# Side-chain recognition between a minibinder and MsrB

The binder covers a surface of peptide methionine sulfoxide reductase MsrB where several loops meet a few strands. Aromatic rings lie there among charged side chains and stretches of exposed backbone.

Target sequence: MAEYRKNPDSLSTLSPEQYRVTQQDGTERPFANEYWDNKEPGIYVDVVSGEPLFASVDKFDSGSGWPSFTKPLVTDNIVENRDMSHGMIRTEVRSAGGNSHLGHLFPDGPVDAGGMRYCINSASLRFIHRDELEQAGYGAYSTLFDD

The binder is a helical protein of 65 residues, with this starting sequence: SKEEKERRDAKLSKIIIRILERLIKMMKRQGNDMTVAEKMFEAAKKAPPEEKLEMLVDILMMLHI

The predicted pose of the binder on its target:
Amino acid sequence: MAEYRKNPDSLSTLSPEQYRVTQQDGTERPFANEYWDNKEPGIYVDVVSGEPLFASVDKFDSGSGWPSFTKPLVTDNIVENRDMSHGMIRTEVRSAGGNSHLGHLFPDGPVDAGGMRYCINSASLRFIHRDELEQAGYGAYSTLFDD
Amino acid sequence: SKEEKERRDAKLSKIIIRILERLIKMMKRQGNDMTVAEKMFEAAKKAPPEEKLEMLVDILMMLHI
């Protein structure tokens, strides 16, 4: 947890869309983002800080056009904030270390998985395929994919 | 082709309409004032085909941020 942070070098490598979403609280377009239909096994880390946020095993098809998860991979890496924008009360989720805007949390997720839906912008995430976890420095998560 | 794009856009519009119906209903049940969103939604549903998808996407993005 404490080893992940935002730094100027990470920010300088972000695309305009990644910067807009993570740093300026933007929302990407539905059905036209990198991971909304990604079925590959792996984990999703903060594009800014590299901190692990979600895993494919918790990803589900919500039909919303954005990647959706039932729970975080590492609970301490997710910060929840009240969001009162547009006259609505919603729960924003951000990364703890990178302080990246990720998306919002809704109580309309699968009941058998806890009823929650983390609706996340792909632009906040970088996917690490299960076969690349070790060499990318995320070997601690390889056992998620053992059968 | 233009015909393929029009079919894809019409299909996406129908999907987004169903999503917005569910999302607006859920948010109203949570106590939110959805008057502005509902007005935008009704306008989008009546819009010409060439404008409809983009109007629906704008609403969906507003509600999902």

At the outset, its first helix runs from target F31 past S64 toward F106 and D108. Its third helix lies against target R29, P30 and W66, and the end of its chain reaches target R90 and H104. All structures and outcomes described here are computed, and none has been measured. Each round alters the working design, meaning the best so far, and is judged against it.

## 1. L63→P

L63→P is predicted to be severely damaging. Binder L63, near the end of the third helix, rests on target M88 and makes a backbone hydrogen bond to R90. The variant cannot be placed reliably on the target, so its contacts are unknown. Proline lacks an amide hydrogen and restricts the backbone, which probably distorts this turn. The starting design is kept.

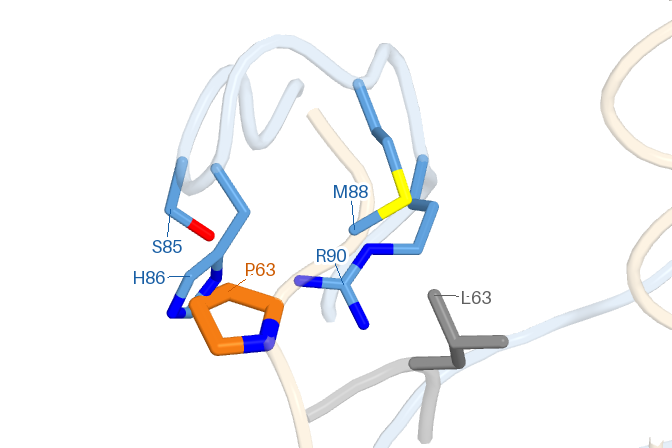
L63→P overlaid on the earlier pose, with the old side chain gray, the new one orange and target S85, H86, M88 and R90 blue. Only one of the repeated predictions is pictured each time, with dashes for its possible hydrogen bonds; the text goes by what most predictions agree on, which may be fewer bonds.

## 2. V57→I + H64→R + I65→P

Together, V57→I + H64→R + I65→P are predicted to be tolerated, with no gain to carry forward. Binder I57 retains target P30 and also reaches R29. The last two binder residues effectively exchange partners: R64 takes over target T27 and H104 from position 65, while P65 inherits target W66 and C119. Covering much the same surface may explain the even result.

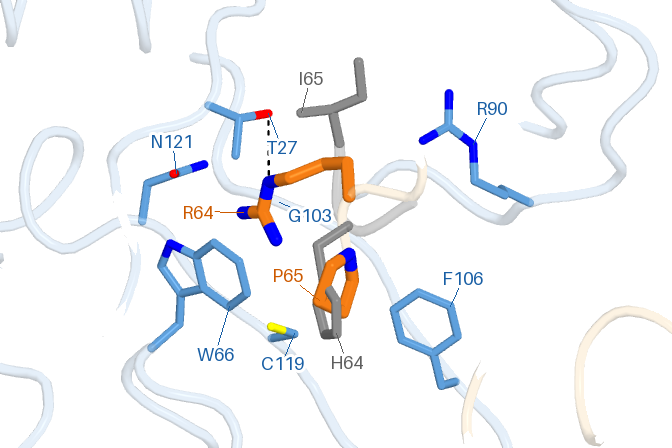
H64→R and I65→P among target T27, W66, R90 and C119.

## 3. I19→F + L53→F

With I19→F + L53→F, the modelled interaction gets much stronger, and this variant becomes the working design. In the first helix, I19 touches target F31 and S64, whereas F19 spans G63, S64 and R117. A flat ring is well suited to lying over glycine backbone and beside an arginine.

In the third helix, L53 has no lasting partner and F53 only grazes target R29. The contacts point toward F19 as the larger contributor, although this round cannot separate the pair.

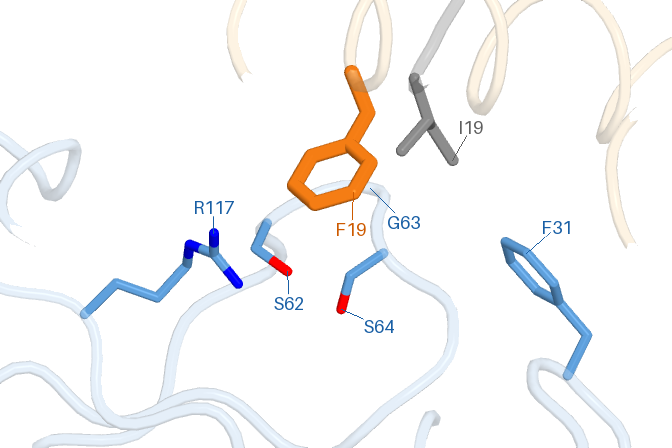
I19→F beside target F31, G63, S64 and R117.

## 4. L12→F + V57→F + I65→W

The set L12→F + V57→F + I65→W is computed to be unfavorable and is dropped. Binder F12 adds target W36 to the existing F31 contact, and F57 keeps the same partners as valine. The terminal residue leaves target W66 and F106 for H86 and R90. Meanwhile, binder E54 loses its salt bridge to target R29. The added bulk may displace useful contacts, but no single ring can be blamed.

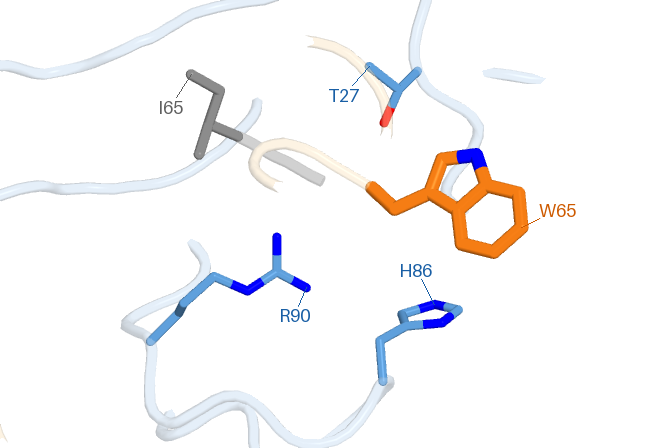
I65→W near target T27, H86 and R90, with the old binder overlaid on the new pose.

## 5. I16→A

I16→A is predicted to be advantageous and joins the working design. This first-helix position touches target F31 with either side chain, but with alanine present, binder F53 also settles against that ring. The smaller residue plausibly leaves room for both helices to close around F31. Trimming one side chain can thus improve the fit of another.

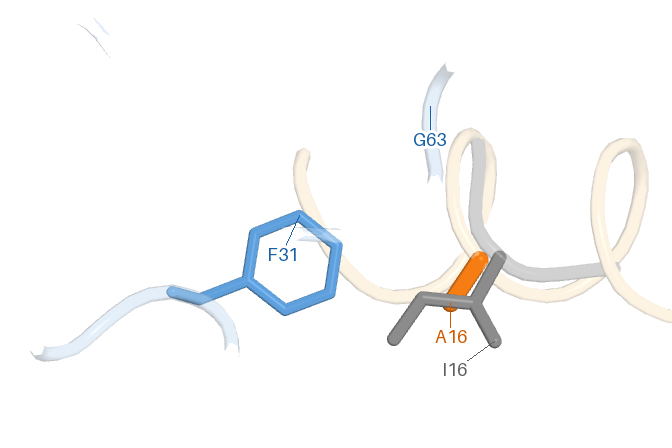
I16→A next to target F31 and G63.

## 6. I15→R + V57→E

After I15→R + V57→E, the modelled interaction gets weaker, so neither is retained. Binder R15 trades contact with target G63 for a salt bridge to D61, and binder E57 pairs with target R29. However, binder E54 loses its own bridge to R29, and binder R22 loses a hydrogen bond to the backbone of target S62. The new charges seem to replace existing polar contacts while sacrificing hydrophobic surface.

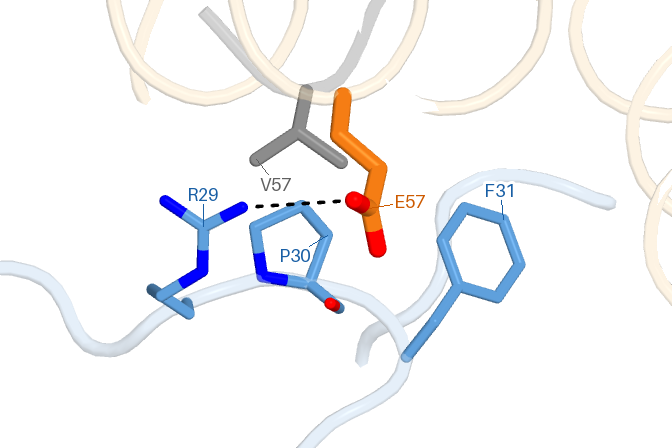
V57→E with target R29, P30 and F31.

## 7. H64→R

On its own, H64→R is computed to be neutral. In the working design, H64 only brushes target T27 and R90 from the tip of the third helix. Arginine lies against target T27 and W66, hydrogen-bonds to N121, and makes backbone hydrogen bonds to R90 and H104. The cost of ordering and desolvating a long, charged side chain may cancel these gains. Histidine stays.

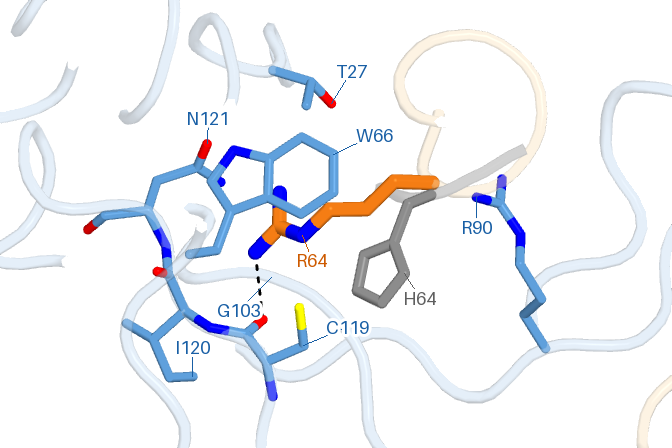
H64→R surrounded by target T27, W66, R90 and N121.

## 8. A16→I + H64→W

A16→I + H64→W is predicted to be damaging, leaving the working design unchanged. Binder W64 reaches far more of the target than histidine does, including W66, G103, H104, F106 and C119, and hydrogen-bonds to T27. Yet binder F53 loses target F31, and binder M61 loses target T27. Restoring I16 reverses round 5 and could account for the decline, so the effect of tryptophan is uncertain.

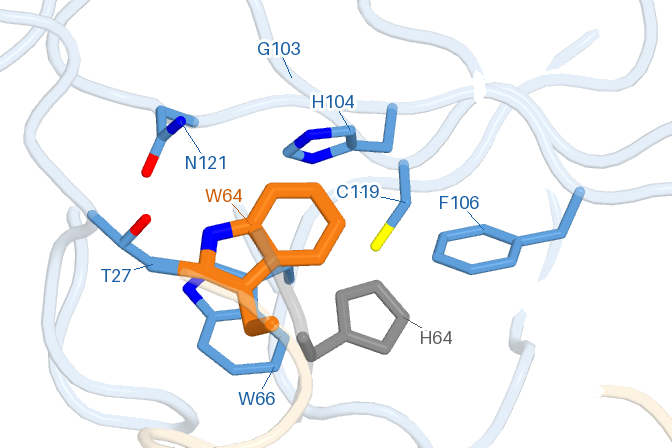
H64→W among target T27, W66, H104, F106 and C119.

## 9. L63→V

L63→V is computed to be favorable and is carried forward. Leucine at this stage only skims target M88 and R90. Valine makes a backbone hydrogen bond to R90, and nearby binder M61 gains contact with target W66. A more compact, branched side chain may let the end of the helix seat more closely.

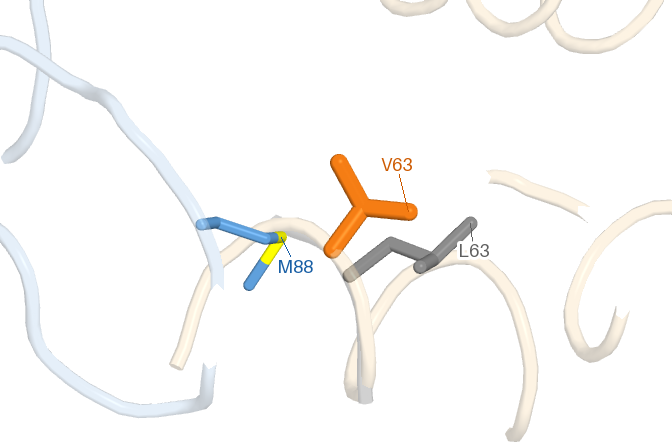
L63→V beside target M88.

## 10. I15→L + H64→W

With I15→L + H64→W, the modelled interaction gets weaker, and the pair is set aside. Binder I15 contacts target F31 and G63, while leucine scarcely reaches G63. Binder W64 keeps target W66 but gives up F106 and the backbone hydrogen bond to T27. It makes a backbone bond to target R90 as binder V63 loses its own. Either looser first-helix packing or the rearranged chain end could be responsible.

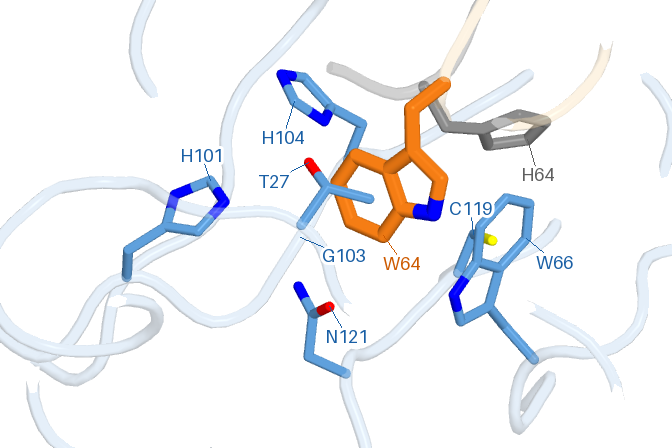
H64→W with target T27, W66, H101 and H104.

## 11. F19→V

F19→V is computed to be strongly unfavorable, so phenylalanine remains. Valine still touches target G63 but falls short of S64 and R117. Losses spread along the first helix: binder L12, A16 and R22 part from target W36, F31 and S62, respectively. This single substitution supports the view that the ring at position 19 steadies the whole helix.

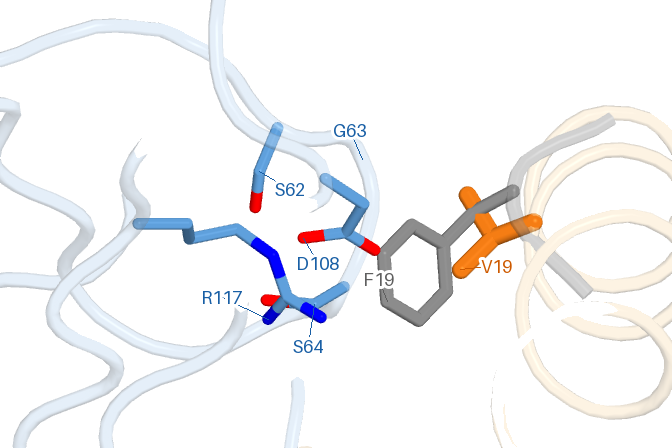
F19→V facing target S62, G63, S64 and R117.

## 12. A16→Q + F19→Q + N32→M

The combination A16→Q + F19→Q + N32→M is predicted to be highly damaging and is discarded. No dependable binding geometry emerges, so only the former contacts offer clues. Polar glutamines replace the residues that meet target F31, G63, S64 and R117. In the binder's loop, methionine cannot reproduce the hydrogen bond from N32 to the backbone of target I89. Losing F19 may be sufficient, given round 11.

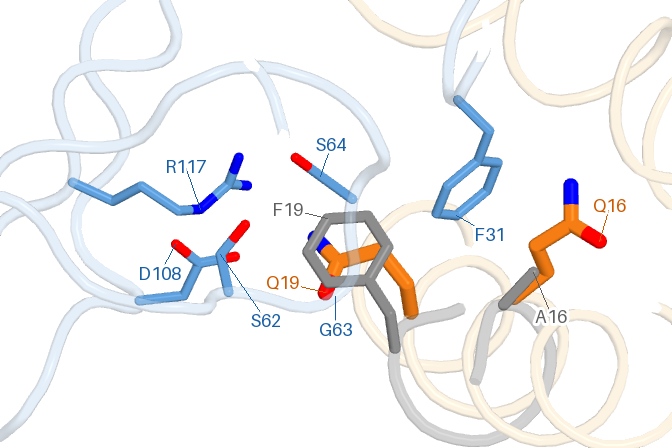
F19→Q and A16→Q near target F31, G63, S64 and R117.

## 13. V63→I

V63→I leaves the modelled interaction about as strong as before. Both residues make the backbone hydrogen bond to target R90. Both also branch at the beta carbon, unlike leucine, which suggests that shape near the backbone matters more here than overall size. The working design keeps valine.

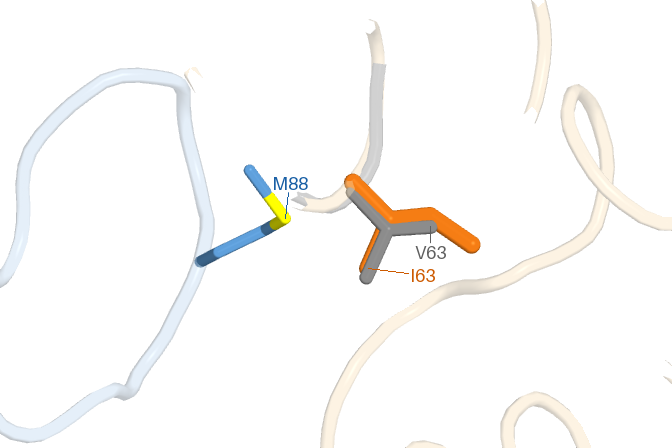
V63→I alongside target M88.

## 14. H64→L

The substitution H64→L is computed to be unfavorable and is not adopted. Leucine preserves contact with target W66 and F106, but the backbone hydrogen bond to T27 disappears, as does the distant contact between binder L12 and target W36. Since arginine is tolerated here, a polar side chain may suit this mixed surface better than a purely hydrophobic one.

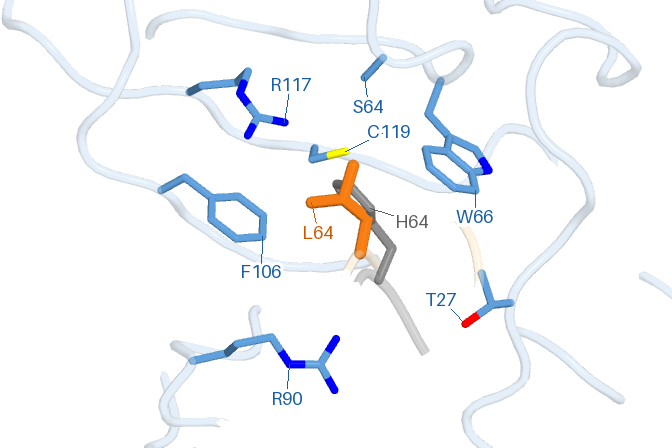
H64→L amid target T27, W66, F106 and C119.

## 15. L23→H + V63→L + I65→R

L23→H + V63→L + I65→R is predicted to be advantageous, and all three enter the working design. In the first helix, L23 hardly meets target D108 and R117. Histidine hydrogen-bonds to both and rests against F106, matching a patch that is both charged and aromatic. Binder M27 also gains target R90.

Positions 63 and 65 keep their backbone bonds to target R90, and R65 touches target H86 as isoleucine does. H23 is therefore the likeliest source of the gain, though it is never tested alone.

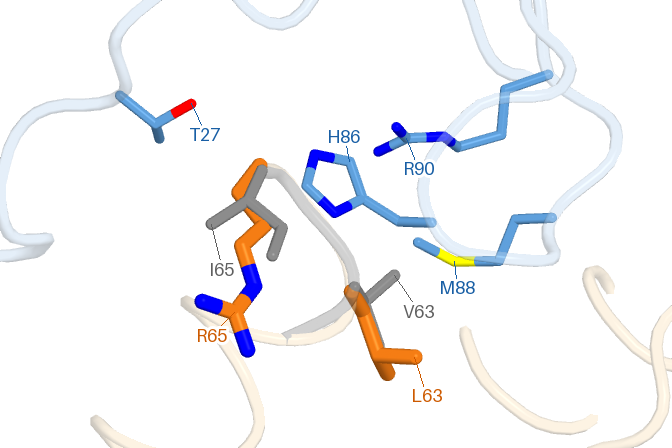
I65→R and V63→L with target T27, H86, M88 and R90.

## 16. I15→T + R22→S + R65→V

Under I15→T + R22→S + R65→V, the modelled interaction gets weaker, and the working design stands. Binder T15 still meets target G63, and position 22 has no persistent contact before or after. The visible change is at the chain end, where V65 moves from target H86 and R90 to W66 and F106. Binder H64 shifts the opposite way, and binder M61 loses W66. This exchange may be costly, but the first-helix substitutions could also contribute.

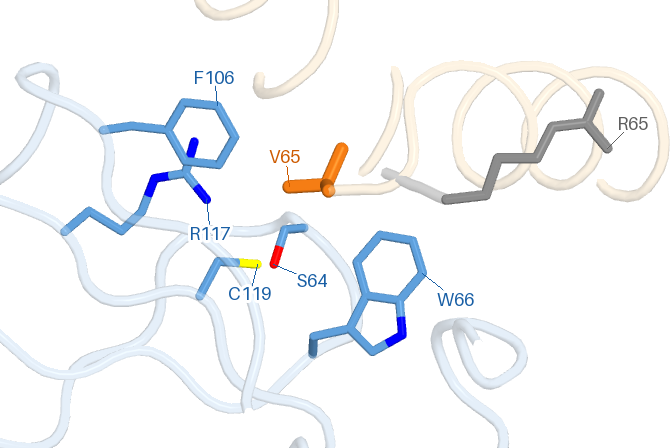
R65→V near target W66, F106 and C119, with the old binder overlaid on the new pose.

## 17. A16→I + F19→V + Q30→M

A16→I + F19→V + Q30→M is predicted to be damaging and is not kept. Binder positions 16 and 30 retain target F31 and P107, respectively, but V19 no longer reaches target R117. Binder H23 loses its hydrogen bond to target D108, while binder M27 and F53 leave target F106 and F31. The result agrees with rounds 5 and 11 and leaves the effect of M30 unresolved.

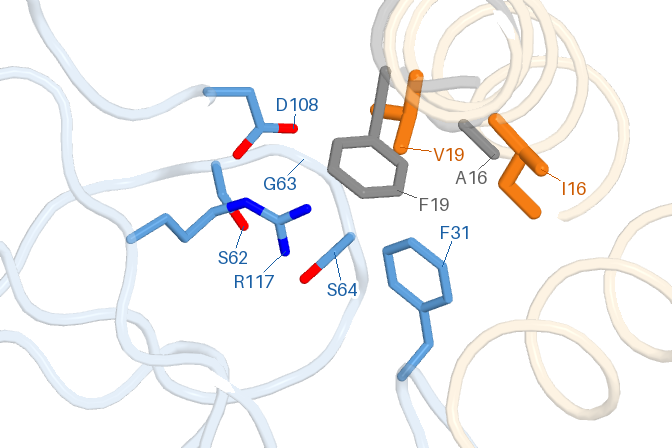
F19→V and A16→I beside target F31, G63, S64 and R117.

## What MsrB wants from a binder

The best design overall comes from round 15 and is predicted to bind far better than the start. It carries I16→A + I19→F + L23→H + L53→F + I65→R, and its interface is modelled with confidence.

Final sequence: SKEEKERRDAKLSKIAIRFLERHIKMMKRQGNDMTVAEKMFEAAKKAPPEEKFEMLVDILMMLHR

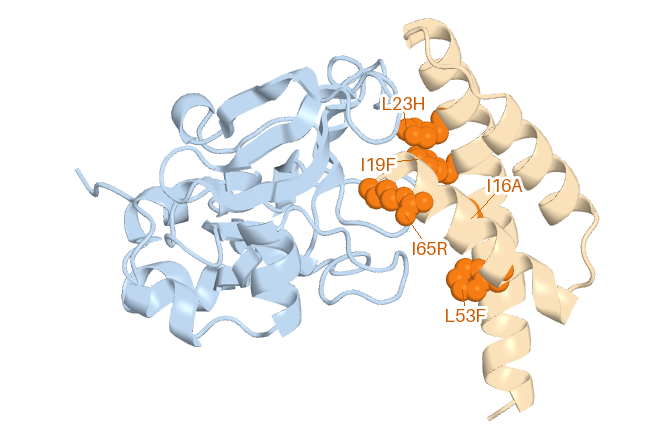
The whole final complex, with the target pale blue, the binder pale orange and side chains that differ from the start as orange spheres.

In the first helix, the predictions most clearly favor phenylalanine at binder position 19, across target G63, S64 and R117, and a small residue at 16, where binder L12, F53 and L60 also gather around target F31. They support, less directly, a hydrogen-bonding ring at 23 facing target D108 and R117.

In the third helix, the favored designs keep hydrophobic V57, L60 and M61 over target P30, with binder E54 paired to target R29. Position 63 should preserve the backbone bond to target R90. Valine and isoleucine do best in single substitutions, although the final design has leucine. Histidine or arginine suits position 64, while the preference at 65 is never isolated.

The predictions argue against proline at 63, a smaller replacement for F19, isoleucine at 16 and leucine at 64. Combinations that add tryptophan at the chain end, or new salt bridges at the expense of existing ones, also fare worse. On this surface, an added contact has to be weighed against the contacts it displaces.